A tryptophan on a loop, flanked by aliphatic side chains, marked the binding site on the target, a TIR domain-containing protein from Pseudomonas aeruginosa. All structures and binding effects were computed rather than measured.

Target sequence: MGFIDKADFEEVERKGDAAIKKWINDQLHGTSVTVVLVGATTDKSKWVKYEIEQSIERGNGILTIDISKIADLNGATTACCSLRVPGAPHYLWNKQDGRVNLGKWVEAAAKAAGKS

Starting minibinder, 93 residues: METLLELFIDFVRVLKGLGPDASLTLKKADSSTDNNKKYEILDGDEPVAYLSYNSKGEYSLQAKKPDVYTKTKKRKDVHIVAPYDKSDLESLE

Modelled complex:
Amino acid sequence: MGFIDKADFEEVERKGDAAIKKWINDQLHGTSVTVVLVGATTDKSKWVKYEIEQSIERGNGILTIDISKIADLNGATTACCSLRVPGAPHYLWNKQDGRVNLGKWVEAAAKAAGKS
Amino acid sequence: METLLELFIDFVRVLKGLGPDASLTLKKADSSTDNNKKYEILDGDEPVAYLSYNSKGEYSLQAKKPDVYTKTKKRKDVHIVAPYDKSDLESLE
Repeated sequence: MGFIDKADFEEVERKGDAAIKKWINDQLHGTSVTVVLVGATTDKSKWVKYEIEQSIERGNGILTIDISKIADLNGATTACCSLRVPGAPHYLWNKQDGRVNLGKWVEAAAKAAGKS
Repeated sequence: METLLELFIDFVRVLKGLGPDASLTLKKADSSTDNNKKYEILDGDEPVAYLSYNSKGEYSLQAKKPDVYTKTKKRKDVHIVAPYDKSDLESLE
């Protein structure tokens, strides 16, 4: 029984848009806060947009975090795109010390959405 | 220098309600290859997340569904929208 495999996105993607939407909604089920990690091309993804829209519809707390200055495994960084969610806070992982503050940011989003 | 792996470990700590210094370990998954590295992230002996990363800088983090966590907490798990290979996401064909 391969119950730990939480959705190989590549397998779901082959099944078409309806399967991807179902997978996204299954991942959102039971959650109270959505954290959007924003890099160079995040604003170009329709599935990221869909996830944000569904998060808003279910009343999740929402925040965005600029991760563009975190080095990937090859040591490279990027510029951040302009993706923002209206009414949601936007944080800078590196400059605003995300390692220490992530829990506070998540809790604040939950409180703002009435889910703490 | 802070890396994406460190970010994902911190996110797992938040998802499991752990402190920022909680000891999590990585175990190389049997399916890991030189071109597609795969790891289980463990809290003690319990796998709590699955991380993969390939040589092109594409990554994913899949947190194990915390059945005990969702059954015993007032607050539900955090959903994380992470960047991944956008060519796969934007292709509908």

That tryptophan, target W93, met binder E2 and the first-helix residues L7 and F11, while binder D10 formed a salt bridge with target R99. The binder's fifth strand, including D77, H79 and V81, paired through backbone hydrogen bonds with target residues S32 to L37. Each trial introduced mutations into the best binder so far, called the template.

## Trial 1: L4V, H79Q, V81L

Together, L4V, H79Q and V81L were predicted to be neutral, and the template was kept. In the template, helix residue L4 grazed target I67 and I70, H79 hydrogen-bonded to target E51, and V81 rested against target V36, V48 and E51. The variant could not be placed reliably on the target, so the result was weak evidence that these positions tolerated change.

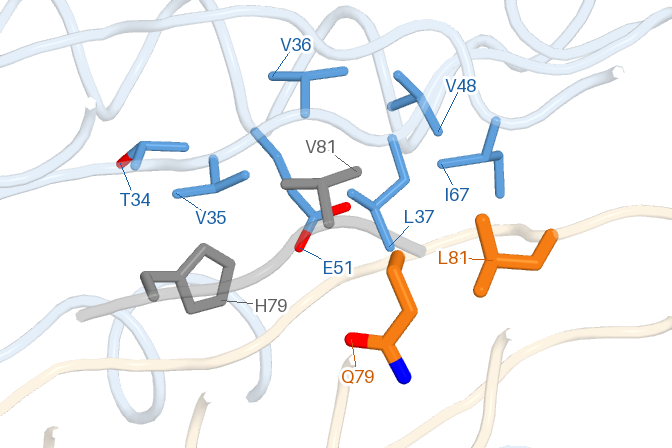
H79Q and V81L overlaid on the template's pose near target V35, V48 and E51, with old side chains gray, new ones orange and target residues blue. The close-ups each come from a single predicted structure, whose polar contacts are dashed; the discussion ignores those that don't recur across predictions.

## Trial 2: K56V, Q62T

K56V with Q62T was computed to be favorable and became the template. Loop residue K56 had lacked a stable partner, whereas valine reached target I20 and W47 in a shifted pose. On the fourth strand, position 62 left target K6 and only skimmed target Q27 and T31. A small nonpolar side chain plausibly suited the hydrophobic patch, although neither mutation was tested alone.

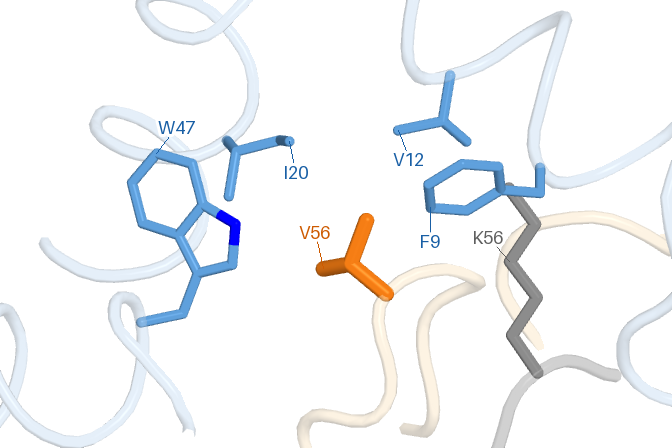
K56V near target F9, I20 and W47, with the old binder overlaid on the new pose.

## Trial 3: D30P, N36F, D77R

The combination of D30P, N36F and D77R was predicted to be beneficial and was carried forward. Loop residue N36 had only brushed target W23, but phenylalanine lay against target A19, I20 and W23. R77 kept the strand pairing with target S32 and added a hydrogen bond to the backbone of target H29. Loop position 30 had no lasting contact in either form. The additions apparently outweighed losses that included binder R75's salt bridge with target E107.

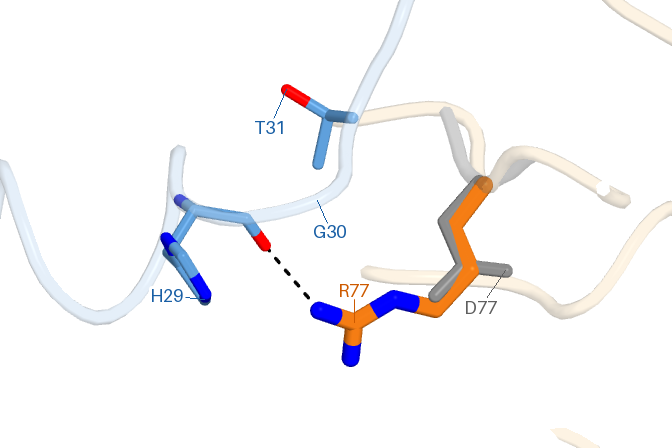
D77R beside target H29, G30 and T31.

## Trial 4: F11M, T70I

F11M and T70I were computed to make no appreciable difference and were not retained. On the first helix, methionine met the same target residues as phenylalanine, namely L37, W93 and L102. Loop position 70 stayed unengaged. The target surface facing position 11 therefore seemed to accept hydrophobic bulk with or without an aromatic ring.

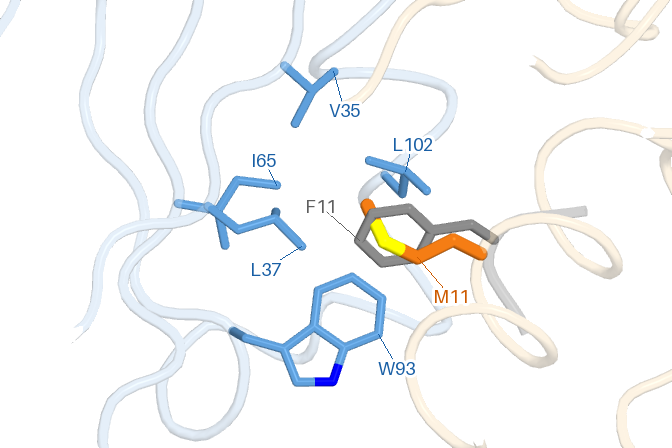
F11M among target L37, W93 and L102.

## Trial 5: Y53M, V78Y

Pairing Y53M with V78Y was predicted to be neutral, leaving the template unchanged. Third-strand position 53 remained at the fringe of target W23. On the fifth strand, tyrosine turned V78's glancing contacts into firmer packing against target V106. Losses elsewhere, including that between binder N54 and target I20, may have offset this gain.

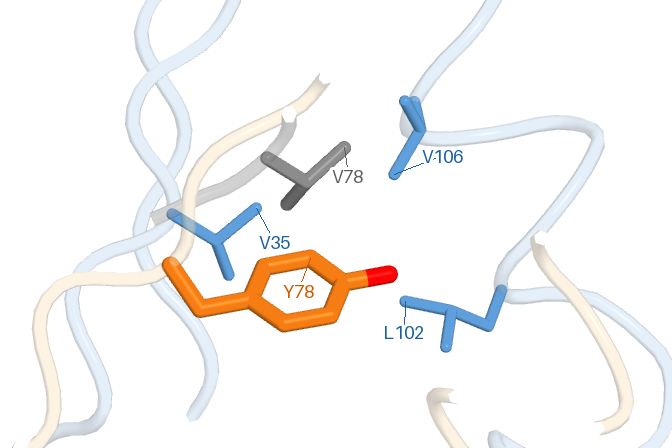
V78Y near target V35, L102 and V106, with the old binder overlaid on the new pose.

## Trial 6: L7A, Y53P, H79R

L7A, Y53P and H79R were jointly computed to be unfavorable and were discarded. Alanine at position 7 retained target W93 but no longer reached target I67 or I70. P53 grazed target F9 instead of W23, and proline, lacking a backbone amide hydrogen, may have disturbed the third strand. R79 replaced histidine's hydrogen bond to target E51 with a salt bridge. The pose shifted and binder F36 left its hydrophobic patch, but no single mutation could be blamed.

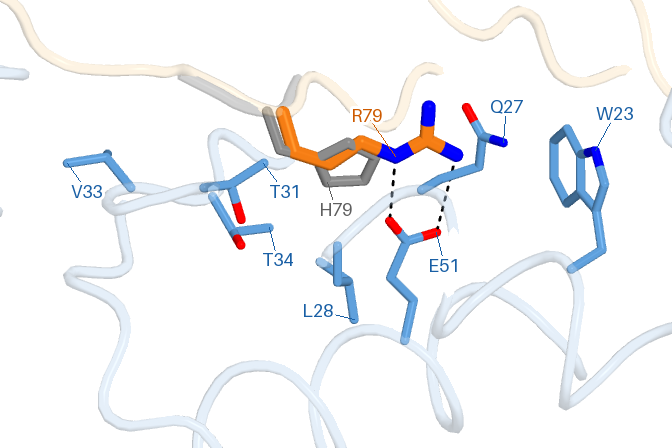
H79R among target Q27, L28, T31 and E51.

## Trial 7: L4Q, R77Q, V78R

A variant carrying L4Q, R77Q and V78R was predicted to be deleterious, so the template stood. Q77 lost the hydrogen bonds to target H29 and S32, while positions 4 and 78 remained marginal in an altered pose. Loosening this end of the strand pairing was one possible cause, and placing polar side chains beside largely nonpolar surfaces was another.

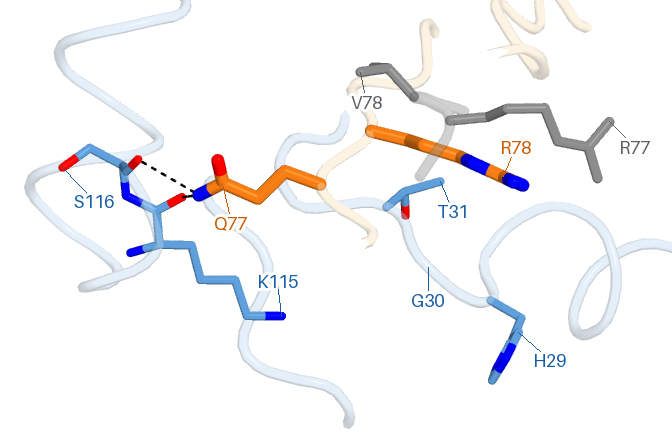
R77Q and V78R near target H29, G30 and T31, with the old binder overlaid on the new pose.

## Trial 8: L7I, E58G, I80Y

Combining L7I, E58G and I80Y was computed to be strongly unfavorable, and none was kept. The pose moved, I7 lost target I67, and fifth-strand Y80 held target V35 but lost L37. On the fourth strand, glycine gave up E58's packing against target W23 and W47 and its hydrogen bond to target S45. Each mutation removed nonpolar contact, so the penalty may have been cumulative.

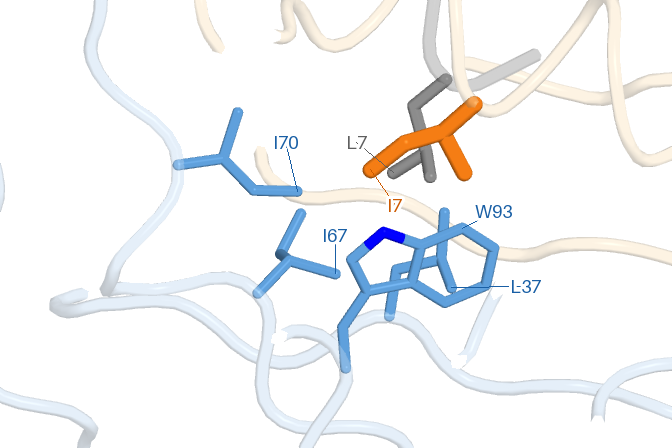
L7I among target L37, I67, I70 and W93.

## Trial 9: E58L

On its own, E58L was predicted to be beneficial, and it entered the template. Glutamate had lain against target W23 and W47, close to the like charge of target E51. Leucine gave up the hydrogen bond to target S45 but kept the tryptophans and added target I24. Glycine had also removed the charge in trial 8, albeit alongside other mutations, so the gain probably reflected filling a hydrophobic site as well as relieving repulsion.

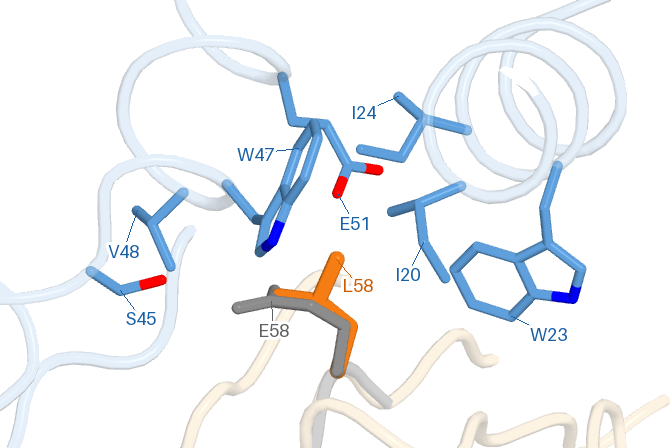
E58L among target W23, I24, S45, W47 and E51.

## Trial 10: R77Q, H79R

R77Q with H79R was computed to be unfavorable and was set aside. Strand pairing persisted and R79 formed a salt bridge with target E51, but Q77 lacked the hydrogen bond to target H29. As the pose changed, binder F36 moved from target A19, I20 and W23 to F9. Both mutations had appeared in earlier unfavorable variants, and their effects could not be separated.

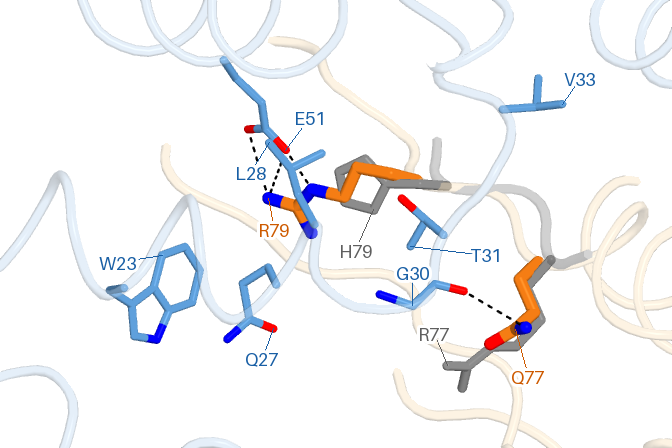
H79R and R77Q near target Q27, L28, T31 and E51.

## Trial 11: V14Y, K76R

V14Y and K76R were together predicted to be beneficial, and both joined the template. On the first helix, valine had contacted only target L102, whereas tyrosine also covered target G103 and V106 and hydrogen-bonded to E107. Loop residue K76 had scarcely met target S32. Arginine hydrogen-bonded to it and to the backbone of target K115 and S116, and formed a salt bridge with target E107. Both side chains offered longer reach and donors suited to an acidic partner, so either could have contributed. The pose also shifted, bringing binder A29 onto target F3 and binder F36 onto target F9.

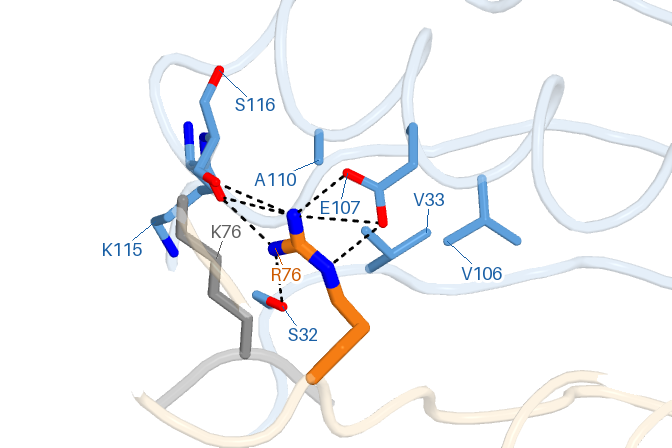
K76R among target S32, E107, K115 and S116.

## Trial 12: D34P, H79R

The pair D34P and H79R was predicted to be strongly deleterious and was not adopted. Loop position 34 had no stable target partner before or after. R79 preserved the strand pairing and formed a salt bridge with target E51, but binder A29 and Y50 lost target F3 and G2, respectively. Contacts at the mutated positions did not explain so large a penalty.

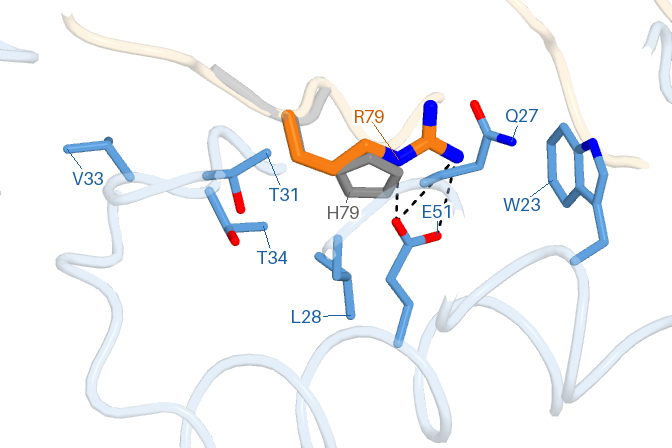
H79R beside target Q27, L28, T34 and E51.

## Trial 13: D34P, N54L, H79R

D34P, N54L and H79R in combination were computed to be highly unfavorable, and the template was retained. Position 34 again stayed off the target, and R79 again paired with target E51. On the third strand, N54 had rested on target F9, whereas leucine found no steady partner. In the shifted pose, binder L7 lost target L37 and binder F11 lost target V35, suggesting poorer seating of the first helix.

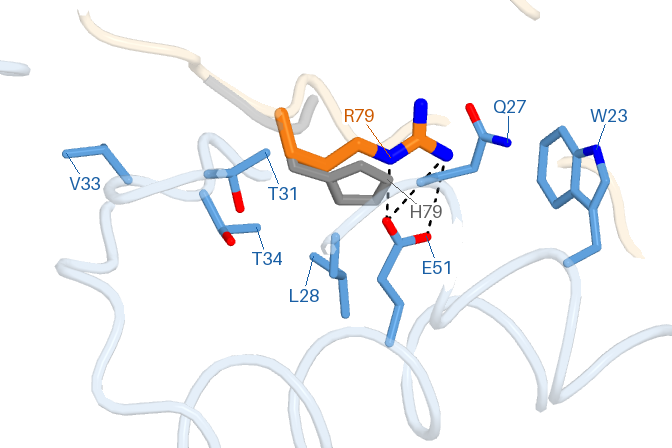
H79R with target L28, T31, V33 and E51.

## Trial 14: S31D, V68P, H79R

Introducing S31D, V68P and H79R was predicted to be markedly deleterious, and the variant was dropped. In the binder's loops, D31 newly brushed target K6, P68 lost valine's faint contact with target E107, and nearby K71 detached from target S116. Proline may have reshaped that loop. R79 once more formed its salt bridge with target E51 without rescuing the design.

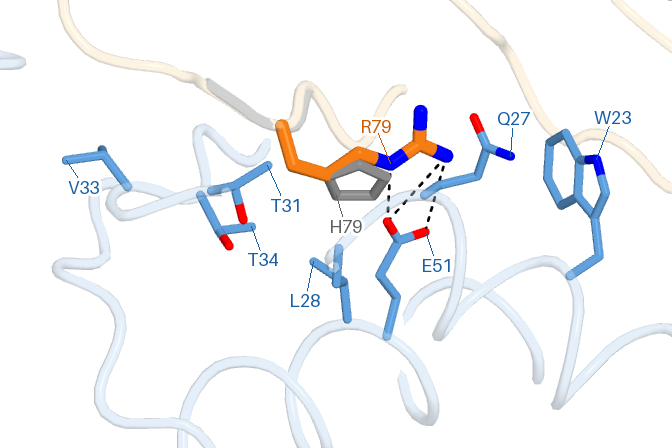
H79R near target W23, Q27, L28 and E51.

## Trial 15: D34P

D34P alone was computed to be strongly unfavorable and was rejected. Neither side chain engaged the target, yet binder A29 and K38 lost target F3, and binder Y50 lost target G2. Proline's restricted backbone may have changed the loop that supported these contacts. This mutation could have accounted for the outcomes of trials 12 and 13, which weakened them as evidence against H79R.

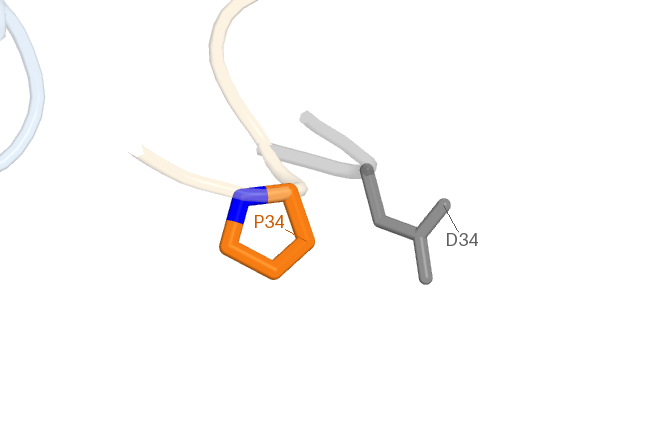
D34P with the old binder overlaid on the new pose and no target residue near enough to draw.

## Trial 16: N54L

The single mutation N54L was predicted to be severely deleterious, so asparagine stayed. Leucine contacted target W23 in place of F9, while binder L7, D10 and A29 lost target I70, W93 and F3, respectively. Leucine had also failed to hold target F9 in trial 13. The small polar residue apparently supported the wider interface better, even beside an aromatic surface.

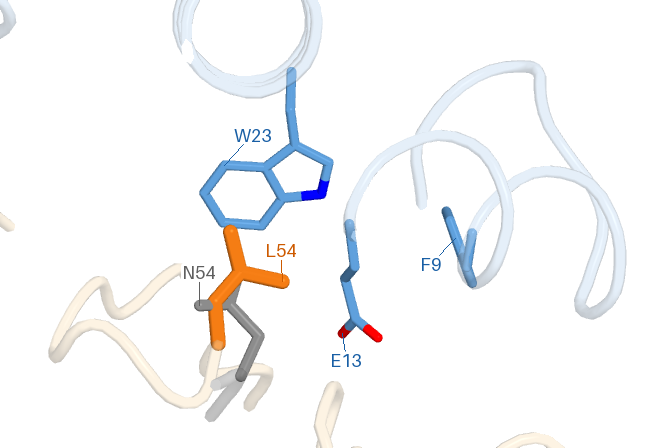
N54L near target F9, E13 and W23.

## Trial 17: Y50I, A82M

Y50I with A82M was computed to be very unfavorable, and the template did not change. Third-strand Y50 had lain against target G2 and F3, which the shorter isoleucine did not reach. Binder A29 and K38 also lost target F3. In the loop after the fifth strand, M82 firmed up alanine's slight contact with target L37. Removal of the aromatic ring seemed the likelier cause, although it was not isolated.

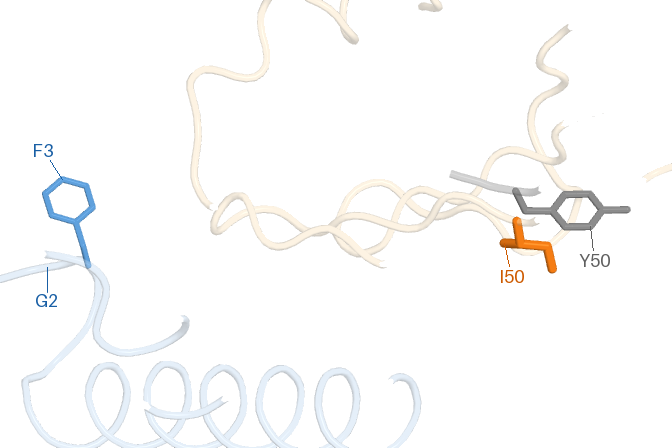
Y50I beside target G2 and F3.

## The resulting design

The best design was the template from trial 11, carrying V14Y, D30P, N36F, K56V, E58L, Q62T, K76R and D77R. It was predicted to be far more favorable than the start, and its interface was modelled with confidence.

Final sequence: METLLELFIDFVRYLKGLGPDASLTLKKAPSSTDNFKKYEILDGDEPVAYLSYNSVGLYSLTAKKPDVYTKTKKRRRVHIVAPYDKSDLESLE

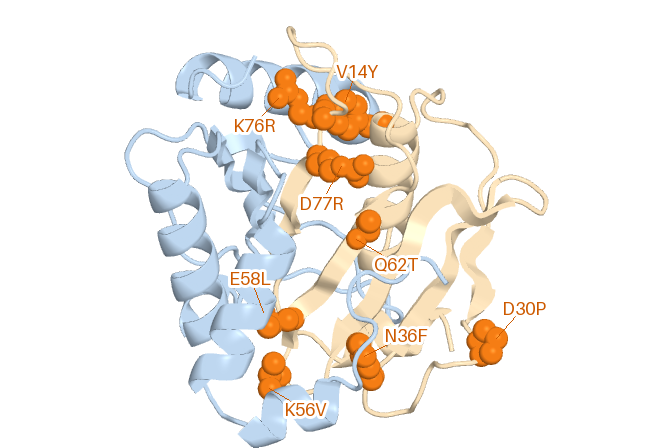
The whole final complex, with the target pale blue, the binder pale orange and side chains that differ from the start as orange spheres.

The predictions favored a binder whose residues 77 to 81 paired with target S32 to L37, with H79 hydrogen-bonded to target E51. Beside this strand, they favored hydrophobic side chains around target L37 and W93: leucine at binder position 7, phenylalanine or methionine at 11, and isoleucine at 80. Nonpolar V56 and L58 suited the patch around target W47, with E58L the only gain traced to a single mutation. Binder Y14 and R76 supplied long hydrogen-bond donors for target E107, while F36, Y50 and N54 covered the target's N-terminal F3 and F9.

The predictions disfavored proline at binder position 34, despite its lack of target contact, and leucine at 54. With less certainty, because the mutations came in combinations, they also argued against trimming the side chains at 7, 50 or 58, placing glutamine at 77, or exchanging H79 for arginine, even though that offered a salt bridge.